# Swapping residues in a minibinder against a streptococcal YceD family protein

The target was a YceD family protein from Streptococcus.

Target sequence: MKLNIQEIRKQSEGLNFEQTLDLVDDLRARNQEILDVKDILAVGKVQYEDRMYFLDYQLSYTIVLASSRSMEPVELVESYPVTEVFMEGATNHLNQEIVDDDLVLPIENGALDLAESVSDNILL

Starting binder sequence: SAIRAAIRARKRRDFAARLRQILEHNGLPVRDYIDDDGEITEDALARLFERFGDSPRYLAFLERLRKLFFGPPPQ

Predicted structure:
């Protein structure tokens, strides 16, 4: 799922979303301890302000992990807030302090990738 | 940078919420590590690394938490 920056700019109060996602195949490919990730839900909004795009959402899911210390899988219910900030041209090396702190991310192809943000946070 | 400080504060709030969840999942007393305002001491962070540093999943989270609250590690 991608959020178009031109549409974000048109909405002075931002774009709200409530998105279910199916990411289990990609997540398992990236982490072999993941057996399942169910009920992935992202509820929040994206706003444009001061040349930046603020992505704010509550992320919830149920994750099933293989355990090397137990014969039974571990099931965890997760729910936490996520804030990500994007800027066009954020890969400019003149702003290395921002890049080094991972505070602001670049925009690719005129859109914010919500599925990528969710996947990265589940794997963290 | 007032904007950078505001972004960092929002991200600190998010990571604090996630840390509280990790502590609860592991049966640990939350307020021994993070106060009600979401502040973490260097001592608390060191104890988190001692307890969770052998877990690759939590280690990555803790390294980002440390960077967010205390800046990059010394060279």
């Amino acid at each position: 799922m991608k959020l178009n920056i031109q549409e974000i700019r048109k909405q002075s109060e931002g774009l709200n979303f409530e998105q279910t996602l199916d990411l289990v195949d990609d997540l398992r490919a990236r982490n072999q301890e993941i057996l399942d990730v169910k009920d992935i839900l992202a509820v929040g909004k994206v706003q444009y302000e001061d040349r930046m795009y603020f992505l704010d959402y509550q992320l919830s899911y149920t994750i099933v992990l293989a355990s090397s210390r137990s014969m039974e899988p571990v099931e965890l219910v997760e729910s936490y807030p996520v804030t990500e900030v994007f800027m066009e041209g954020a890969t400019n090396h003149l702003n290395q302090e921002i890049v080094d702190d991972d505070l602001v991310l670049p925009i690719e192809n005129g859109a914010l990738d919500l599925a990528e943000s969710v996947s990265d946070n589940i794997l963290l | 940078s007032a904007i950078r400080a505001a972004i960092r504060a929002r991200k600190r709030r998010d990571f604090a919420a996630r840390l509280r969840q990790i502590l609860e999942h592991n049966g640990l007393p939350v307020r021994d590590y993070i106060d009600d305002d979401g502040e973490i001491t260097e001592d608390a962070l060191a104890r988190l690394f001692e307890r969770f540093g052998d877990s690759p999943r939590y280690l990555a989270f803790l390294e980002r938490l440390r960077k967010l609250f205390f800046g990059p590690p010394p060279q």

All structures and outcomes here were computed, and none was measured in an assay.

## Variant 1: R18V

The binder's R18, in helix 1, lay against target Y80 and L124 and hydrogen-bonded to the backbone of target N121 and L124. Swapping it for valine was predicted to weaken binding sharply, so the starting design remained the current lead. The variant could not be placed reliably on the target. Valine probably lacked the reach, and its side chain could donate no hydrogen bonds.

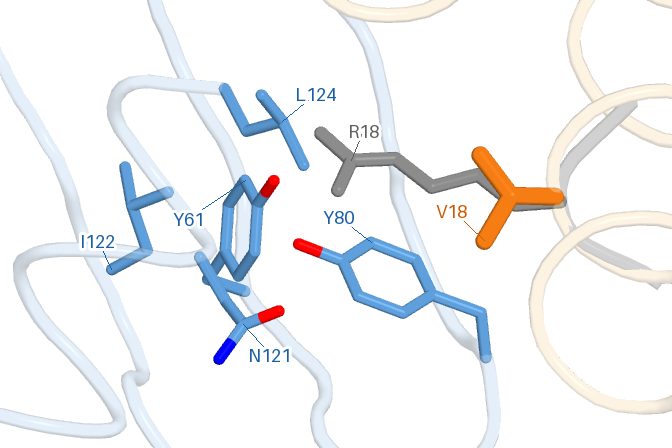
R18V is overlaid on the earlier pose, with the old side chain gray, the new one orange, and target Y80, N121 and L124 among the residues in blue. The close-ups each come from a single predicted structure, whose polar contacts are dashed; the text counts only contacts that most of the models share.

## Variant 2: I7Q+R18L+P72Q

Along with R18, this variant changed the binder's I7, a helix 1 residue resting on target V85 and L103, and P72, a loop residue grazing target D101. Predicted binding weakened greatly, and the swaps were dropped. No dependable bound structure emerged. Losing the arginine's hydrogen bonds or making position 7 polar could each have hurt, but this variant did not separate them.

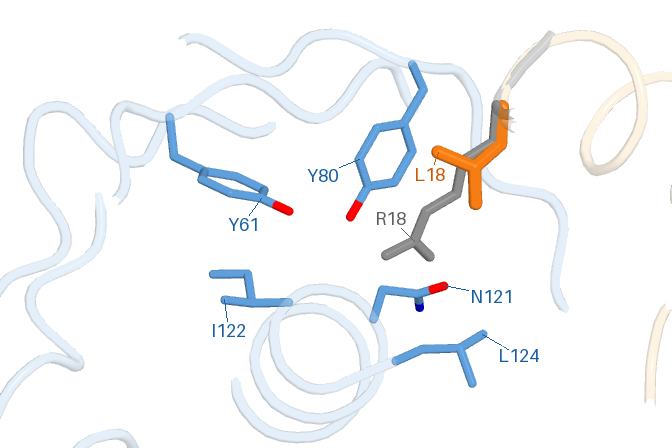
R18L is superimposed on the earlier pose near target Y80, N121 and L124.

## Variant 3: F61Y

In helix 3, the binder's F61 touched target L124. Tyrosine left predicted binding about the same and was not adopted. Its ring kept the L124 contact, suggesting that the added hydroxyl was tolerated but offered little. Elsewhere, binder R4 lost contact with target I98.

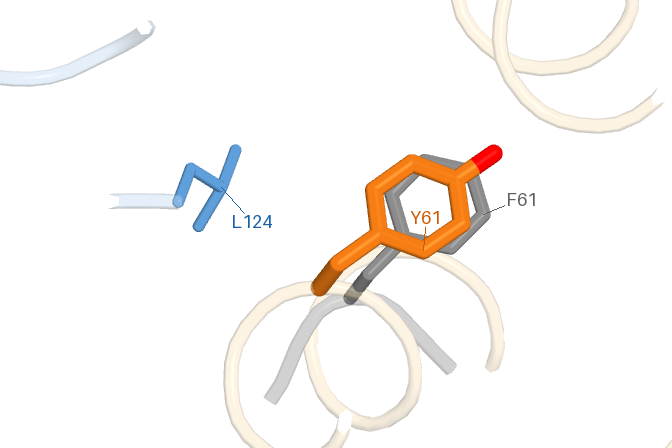
F61Y is shown beside target L124.

## Variant 4: R18L

Here the only swap was leucine for binder R18, the partner of target Y80, N121 and L124. It was predicted to weaken binding severely, and the current lead stood. Again there was no trustworthy pose. This swap alone was thus enough for a loss like that in variant 2, apparently because nonpolar bulk could not replace arginine's hydrogen bonds.

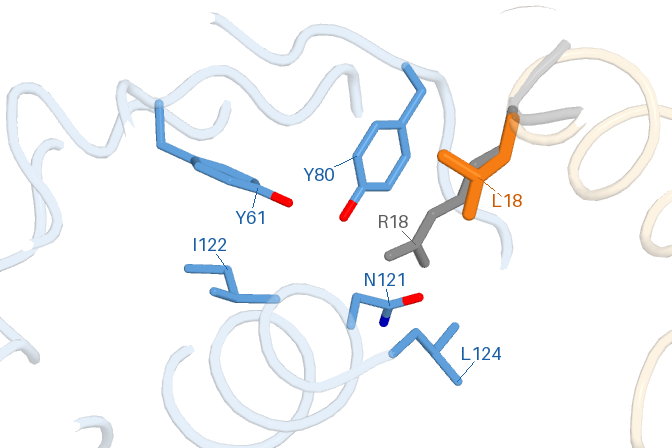
R18L appears with target Y61, Y80, N121, I122 and L124.

## Variant 5: Q21I+R57Q+P72S

The binder's Q21, in helix 1, touched target S79 and hydrogen-bonded to its backbone. In the binder's loops, R57 formed a salt bridge with target E78, and P72 brushed target D101. Together the swaps made little difference to predicted binding and were not kept.

Binder I21 settled against target Y80, Q57 only grazed target E33 and L124, and S72 had no steady partner. Binder R18 and R64 also stopped packing against target L124, as did R4 against target I98. The new nonpolar contact may have offset these losses, or they may have mattered little.

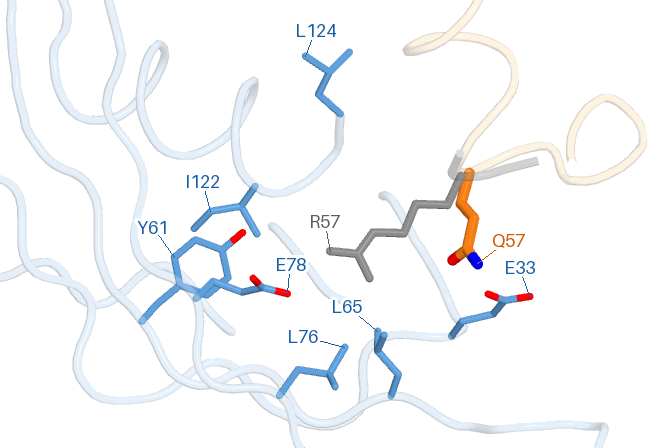
R57Q is shown among target residues including E33, E78 and L124.

## Variant 6: A60K

The binder's A60, in helix 3, scarcely reached target L124. Lysine there was predicted to strengthen binding greatly, and this variant became the current lead.

K60 packed against that leucine, while binder Q21 gained a hydrogen bond and packing with target E78. Although lysine ends in a charge, its long hydrocarbon stem can cover nonpolar surface beyond alanine's reach. That probably helped, perhaps together with the new contacts at E78.

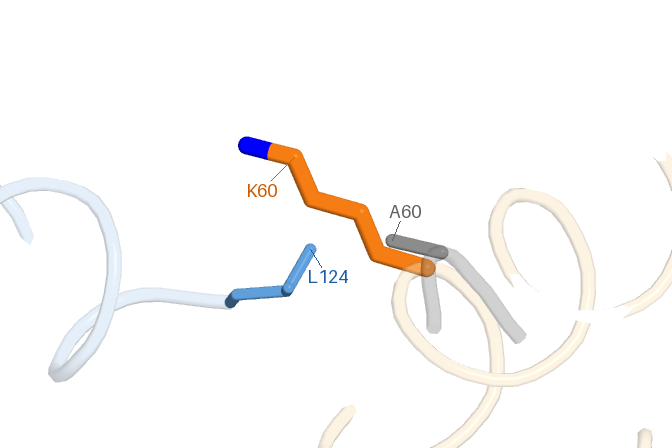
A60K is shown next to target L124.

## Variant 7: R10S+K60F+F61I

In helix 1, binder R10 formed a salt bridge with target D56 and leaned on T83, while binder K60 and F61 both met target L124. Replacing all three weakened predicted binding drastically, so the A60K design stayed the current lead. The variant had no reliable placement. The lost salt bridge and the reshaped surface facing L124 were both plausible causes.

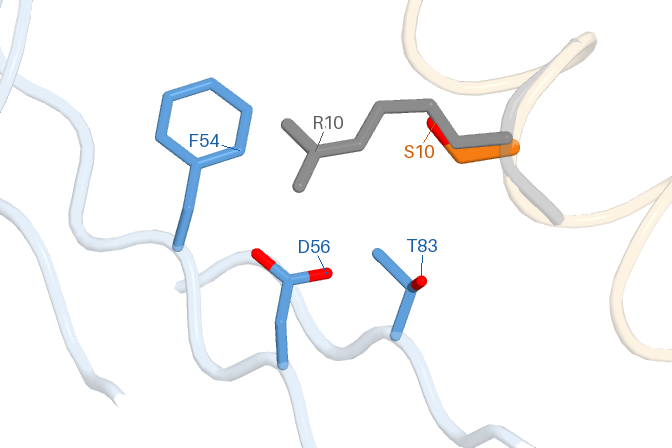
R10S appears with target F54, D56 and T83.

## Variant 8: H25Q

The binder's H25, in helix 1, touched target L76 and hydrogen-bonded to target E78 and the V77 backbone. With glutamine, predicted binding was essentially unchanged, and the current lead was retained. Q25 kept only the hydrogen bond to E78, which suggested that the other contacts were dispensable.

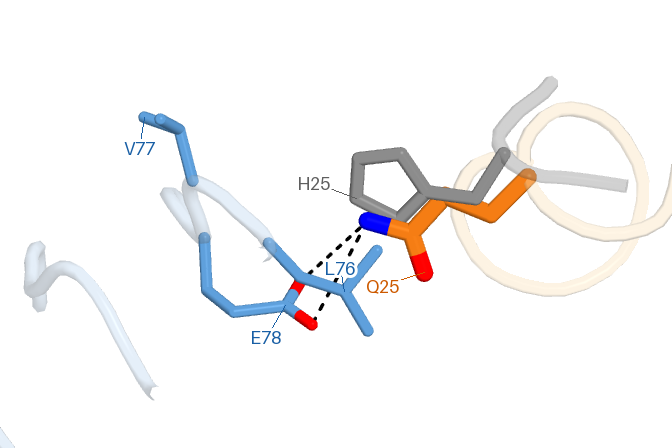
H25Q is shown alongside target L76, V77 and E78.

## Variant 9: R18V

Valine replaced binder R18 again, now in the A60K design, where the arginine had its earlier contacts plus a hydrogen bond to target Y80. The swap was predicted to weaken binding sharply and was discarded. No convincing pose was found, so K60 apparently could not compensate for the missing arginine.

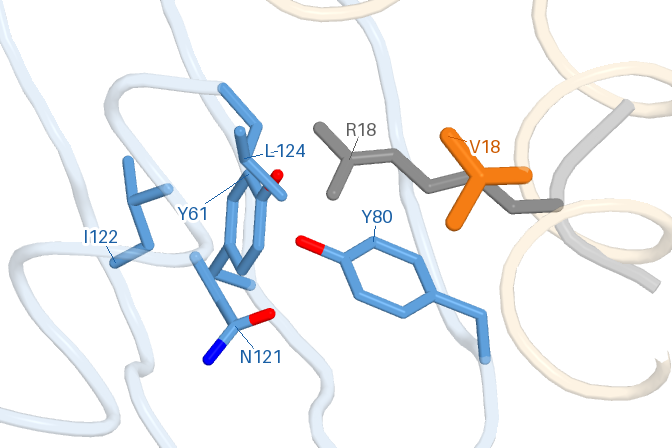
R18V is drawn with target Y61, Y80, N121, I122 and L124.

## Variant 10: R4P+R10N+K67P

All three binder residues formed salt bridges: R4 and R10 in helix 1 with target D101 and D56, and K67 in helix 3 with target D102. They also touched target L103, T83 and D101, respectively. Binding was predicted to weaken greatly, and the current lead stayed.

P4 met target I98, N10 kept the T83 contact, and P67 had no lasting partner. Binder D14 gained packing against target T83, while binder H25 lost its hydrogen bond to target E78. Removing the salt bridges was a likely cause, but so was putting proline, which interrupts backbone hydrogen bonding, into helices.

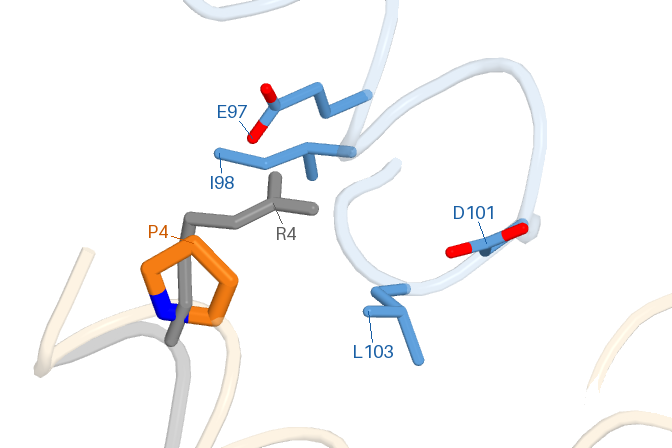
R4P is shown near target E97, I98, D101 and L103.

## Variant 11: K11R

The binder's K11, in helix 1, hydrogen-bonded to the backbone of target T83 and rested on target L103. Arginine, which carries the same charge, was predicted to weaken binding severely and was not kept.

R11 retained the T83 bond and added one to the backbone of target D102, but no longer packed against L103. Binder Q21 gained contact with target S79. The broader arginine tip may have fitted poorly, although these contacts did not explain so large a loss.

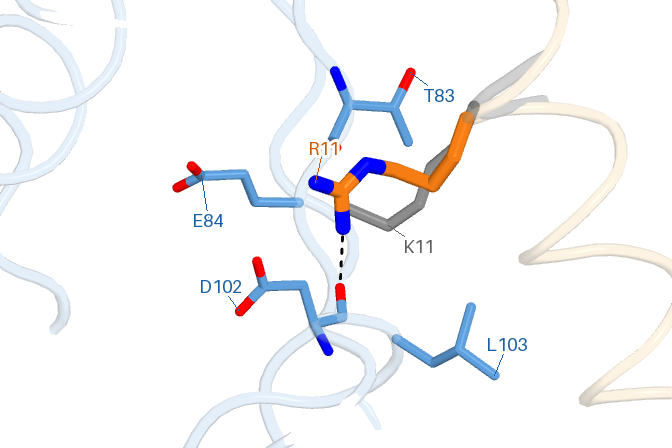
K11R appears with target T83, E84, D102 and L103.

## Variant 12: R18M

Methionine, long and flexible but uncharged, took the place of binder R18 beside target Y80, N121 and L124. Predicted binding weakened greatly, leaving the current lead in place. The binder adopted a different pose, with M18 against target V85, F86 and M87. Length without hydrogen bond donors seemed insufficient to hold the original arrangement.

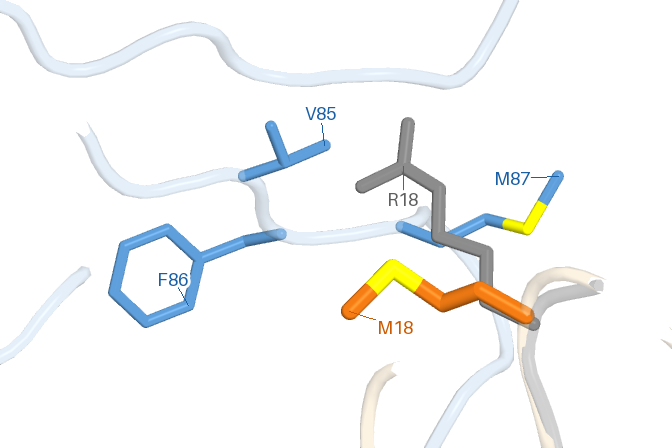
R18M is shown with target V85, F86 and M87, with the old binder overlaid on the new pose.

## Variant 13: R4K+A6M+H25Q

These swaps all lay in the binder's helix 1. R4 paired with target D101 and touched L103, A6 had no steady partner, and H25 contacted target L76, V77 and E78. The combination was predicted to strengthen binding, and it joined A60K in the current lead.

K4 preserved the arginine's contacts, M6 reached target F54, and Q25 hydrogen-bonded to target E78 and the V77 backbone. Binder K67 stopped packing against target D101. Methionine against an aromatic ring was a plausible source of the gain, especially as H25Q alone had been neutral, but neither A6M nor R4K was tested alone.

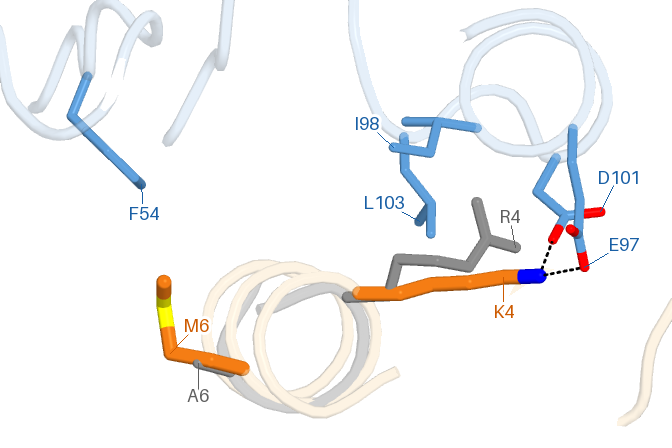
R4K and A6M are shown with target residues including F54, D101 and L103.

## Variant 14: Q21M

Binder Q21 now touched target E78 and hydrogen-bonded to it and to the S79 backbone. Methionine strengthened predicted binding, and the swap was carried into the current lead.

M21 lay along target E78, S79 and Y80. Nearby, binder Q25 gained contact with target L76 and lost its bond to the V77 backbone. Packing along this strand seemed worth more than glutamine's hydrogen bonds. Isoleucine had also reached Y80 in variant 5 without a net gain, but it was shorter and came with other swaps.

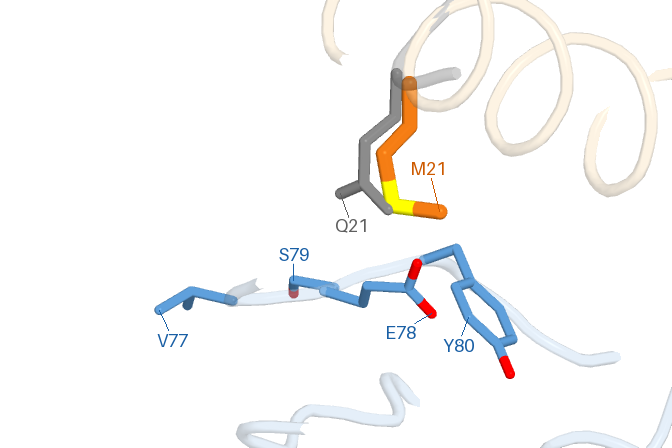
Q21M appears beside target V77, E78, S79 and Y80.

## Variant 15: R18E

In the current lead, binder R18 packed against target Y80 and hydrogen-bonded to it and to the N121 backbone. Reversing the charge with glutamate was predicted to weaken binding sharply, and the swap was dropped. No reliable complex emerged. Glutamate is polar but normally accepts hydrogen bonds, so it probably could not take over arginine's role as a donor.

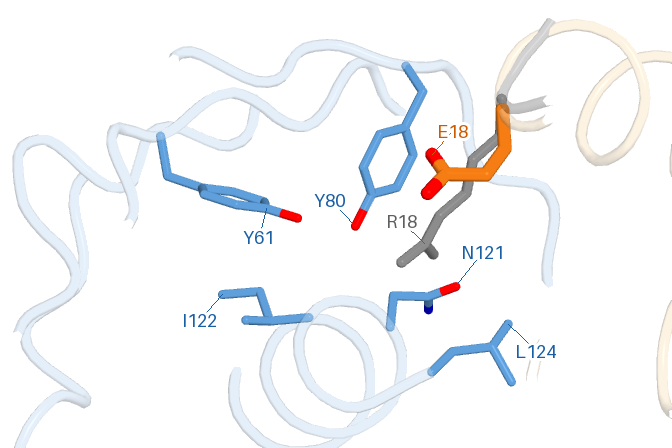
R18E is overlaid on the earlier pose near target Y80, N121 and L124.

## Variant 16: R8P+K11R+D14R

In helix 1, binder R8 and K11 touched target L103, and K11 bonded to the target's T83 backbone. Binder D14 rested on target P81 and V82 and hydrogen-bonded to both the backbone and side chain of T83. The swaps weakened predicted binding drastically, and the current lead stood.

The variant could not be positioned with confidence. K11R had already been damaging alone, and a helical proline and a bulky charge reversal at position 14 may have added to the harm.

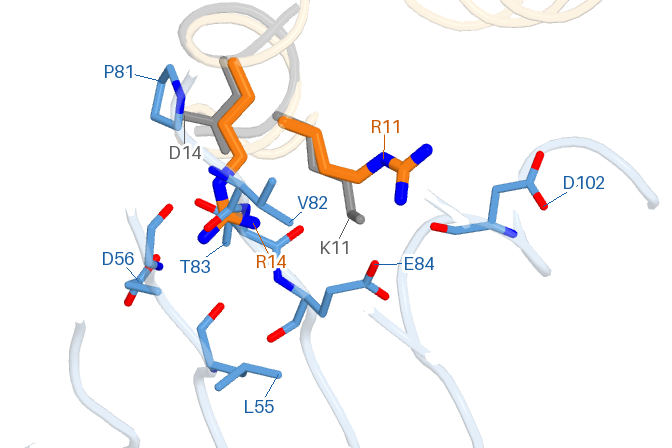
D14R and K11R are superimposed on the earlier pose near target P81, V82, T83 and D102.

## The final design

The best design was variant 14, carrying R4K+A6M+Q21M+H25Q+A60K. It was predicted to bind far more strongly than the start, with a confidently modelled interface.

Final binder sequence: SAIKAMIRARKRRDFAARLRMILEQNGLPVRDYIDDDGEITEDALARLFERFGDSPRYLKFLERLRKLFFGPPPQ

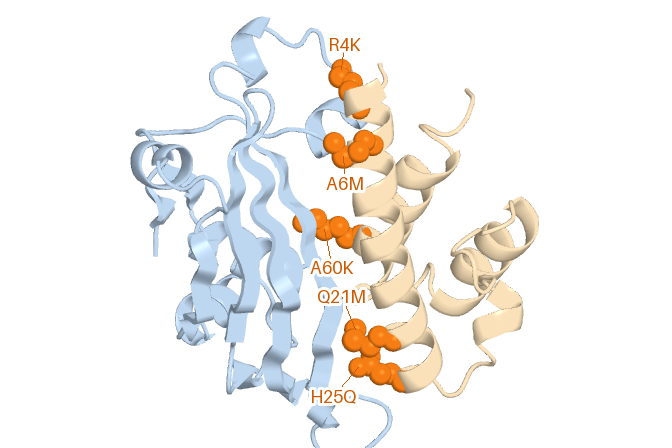
The final complex is shown with the target pale blue, the binder pale orange and the side chains that differ from the start as orange spheres.

## What the predictions favored

The predictions favored a binder whose helix 1 followed the target strand from L76 to V85. The clearest requirement was arginine at binder position 18, hydrogen-bonding to target Y80 and the N121 backbone. Lysine was preferred at position 11, between target T83 and L103. Binder I7, R10 and D14 also sat in this interface, though none was changed alone.

Gains came with long, flexible side chains that added packing: K60 against target L124, M21 along target E78 to Y80, and possibly M6 against target F54. Binder position 61 accepted phenylalanine or tyrosine, and position 25 accepted histidine or glutamine as a partner for target E78.

The predictions argued against valine, leucine, methionine or glutamate at binder position 18, and against arginine at 11. On the less certain evidence of combined swaps, they also disfavored prolines in the helices and the removal of positive charges facing target D56, D101 and D102.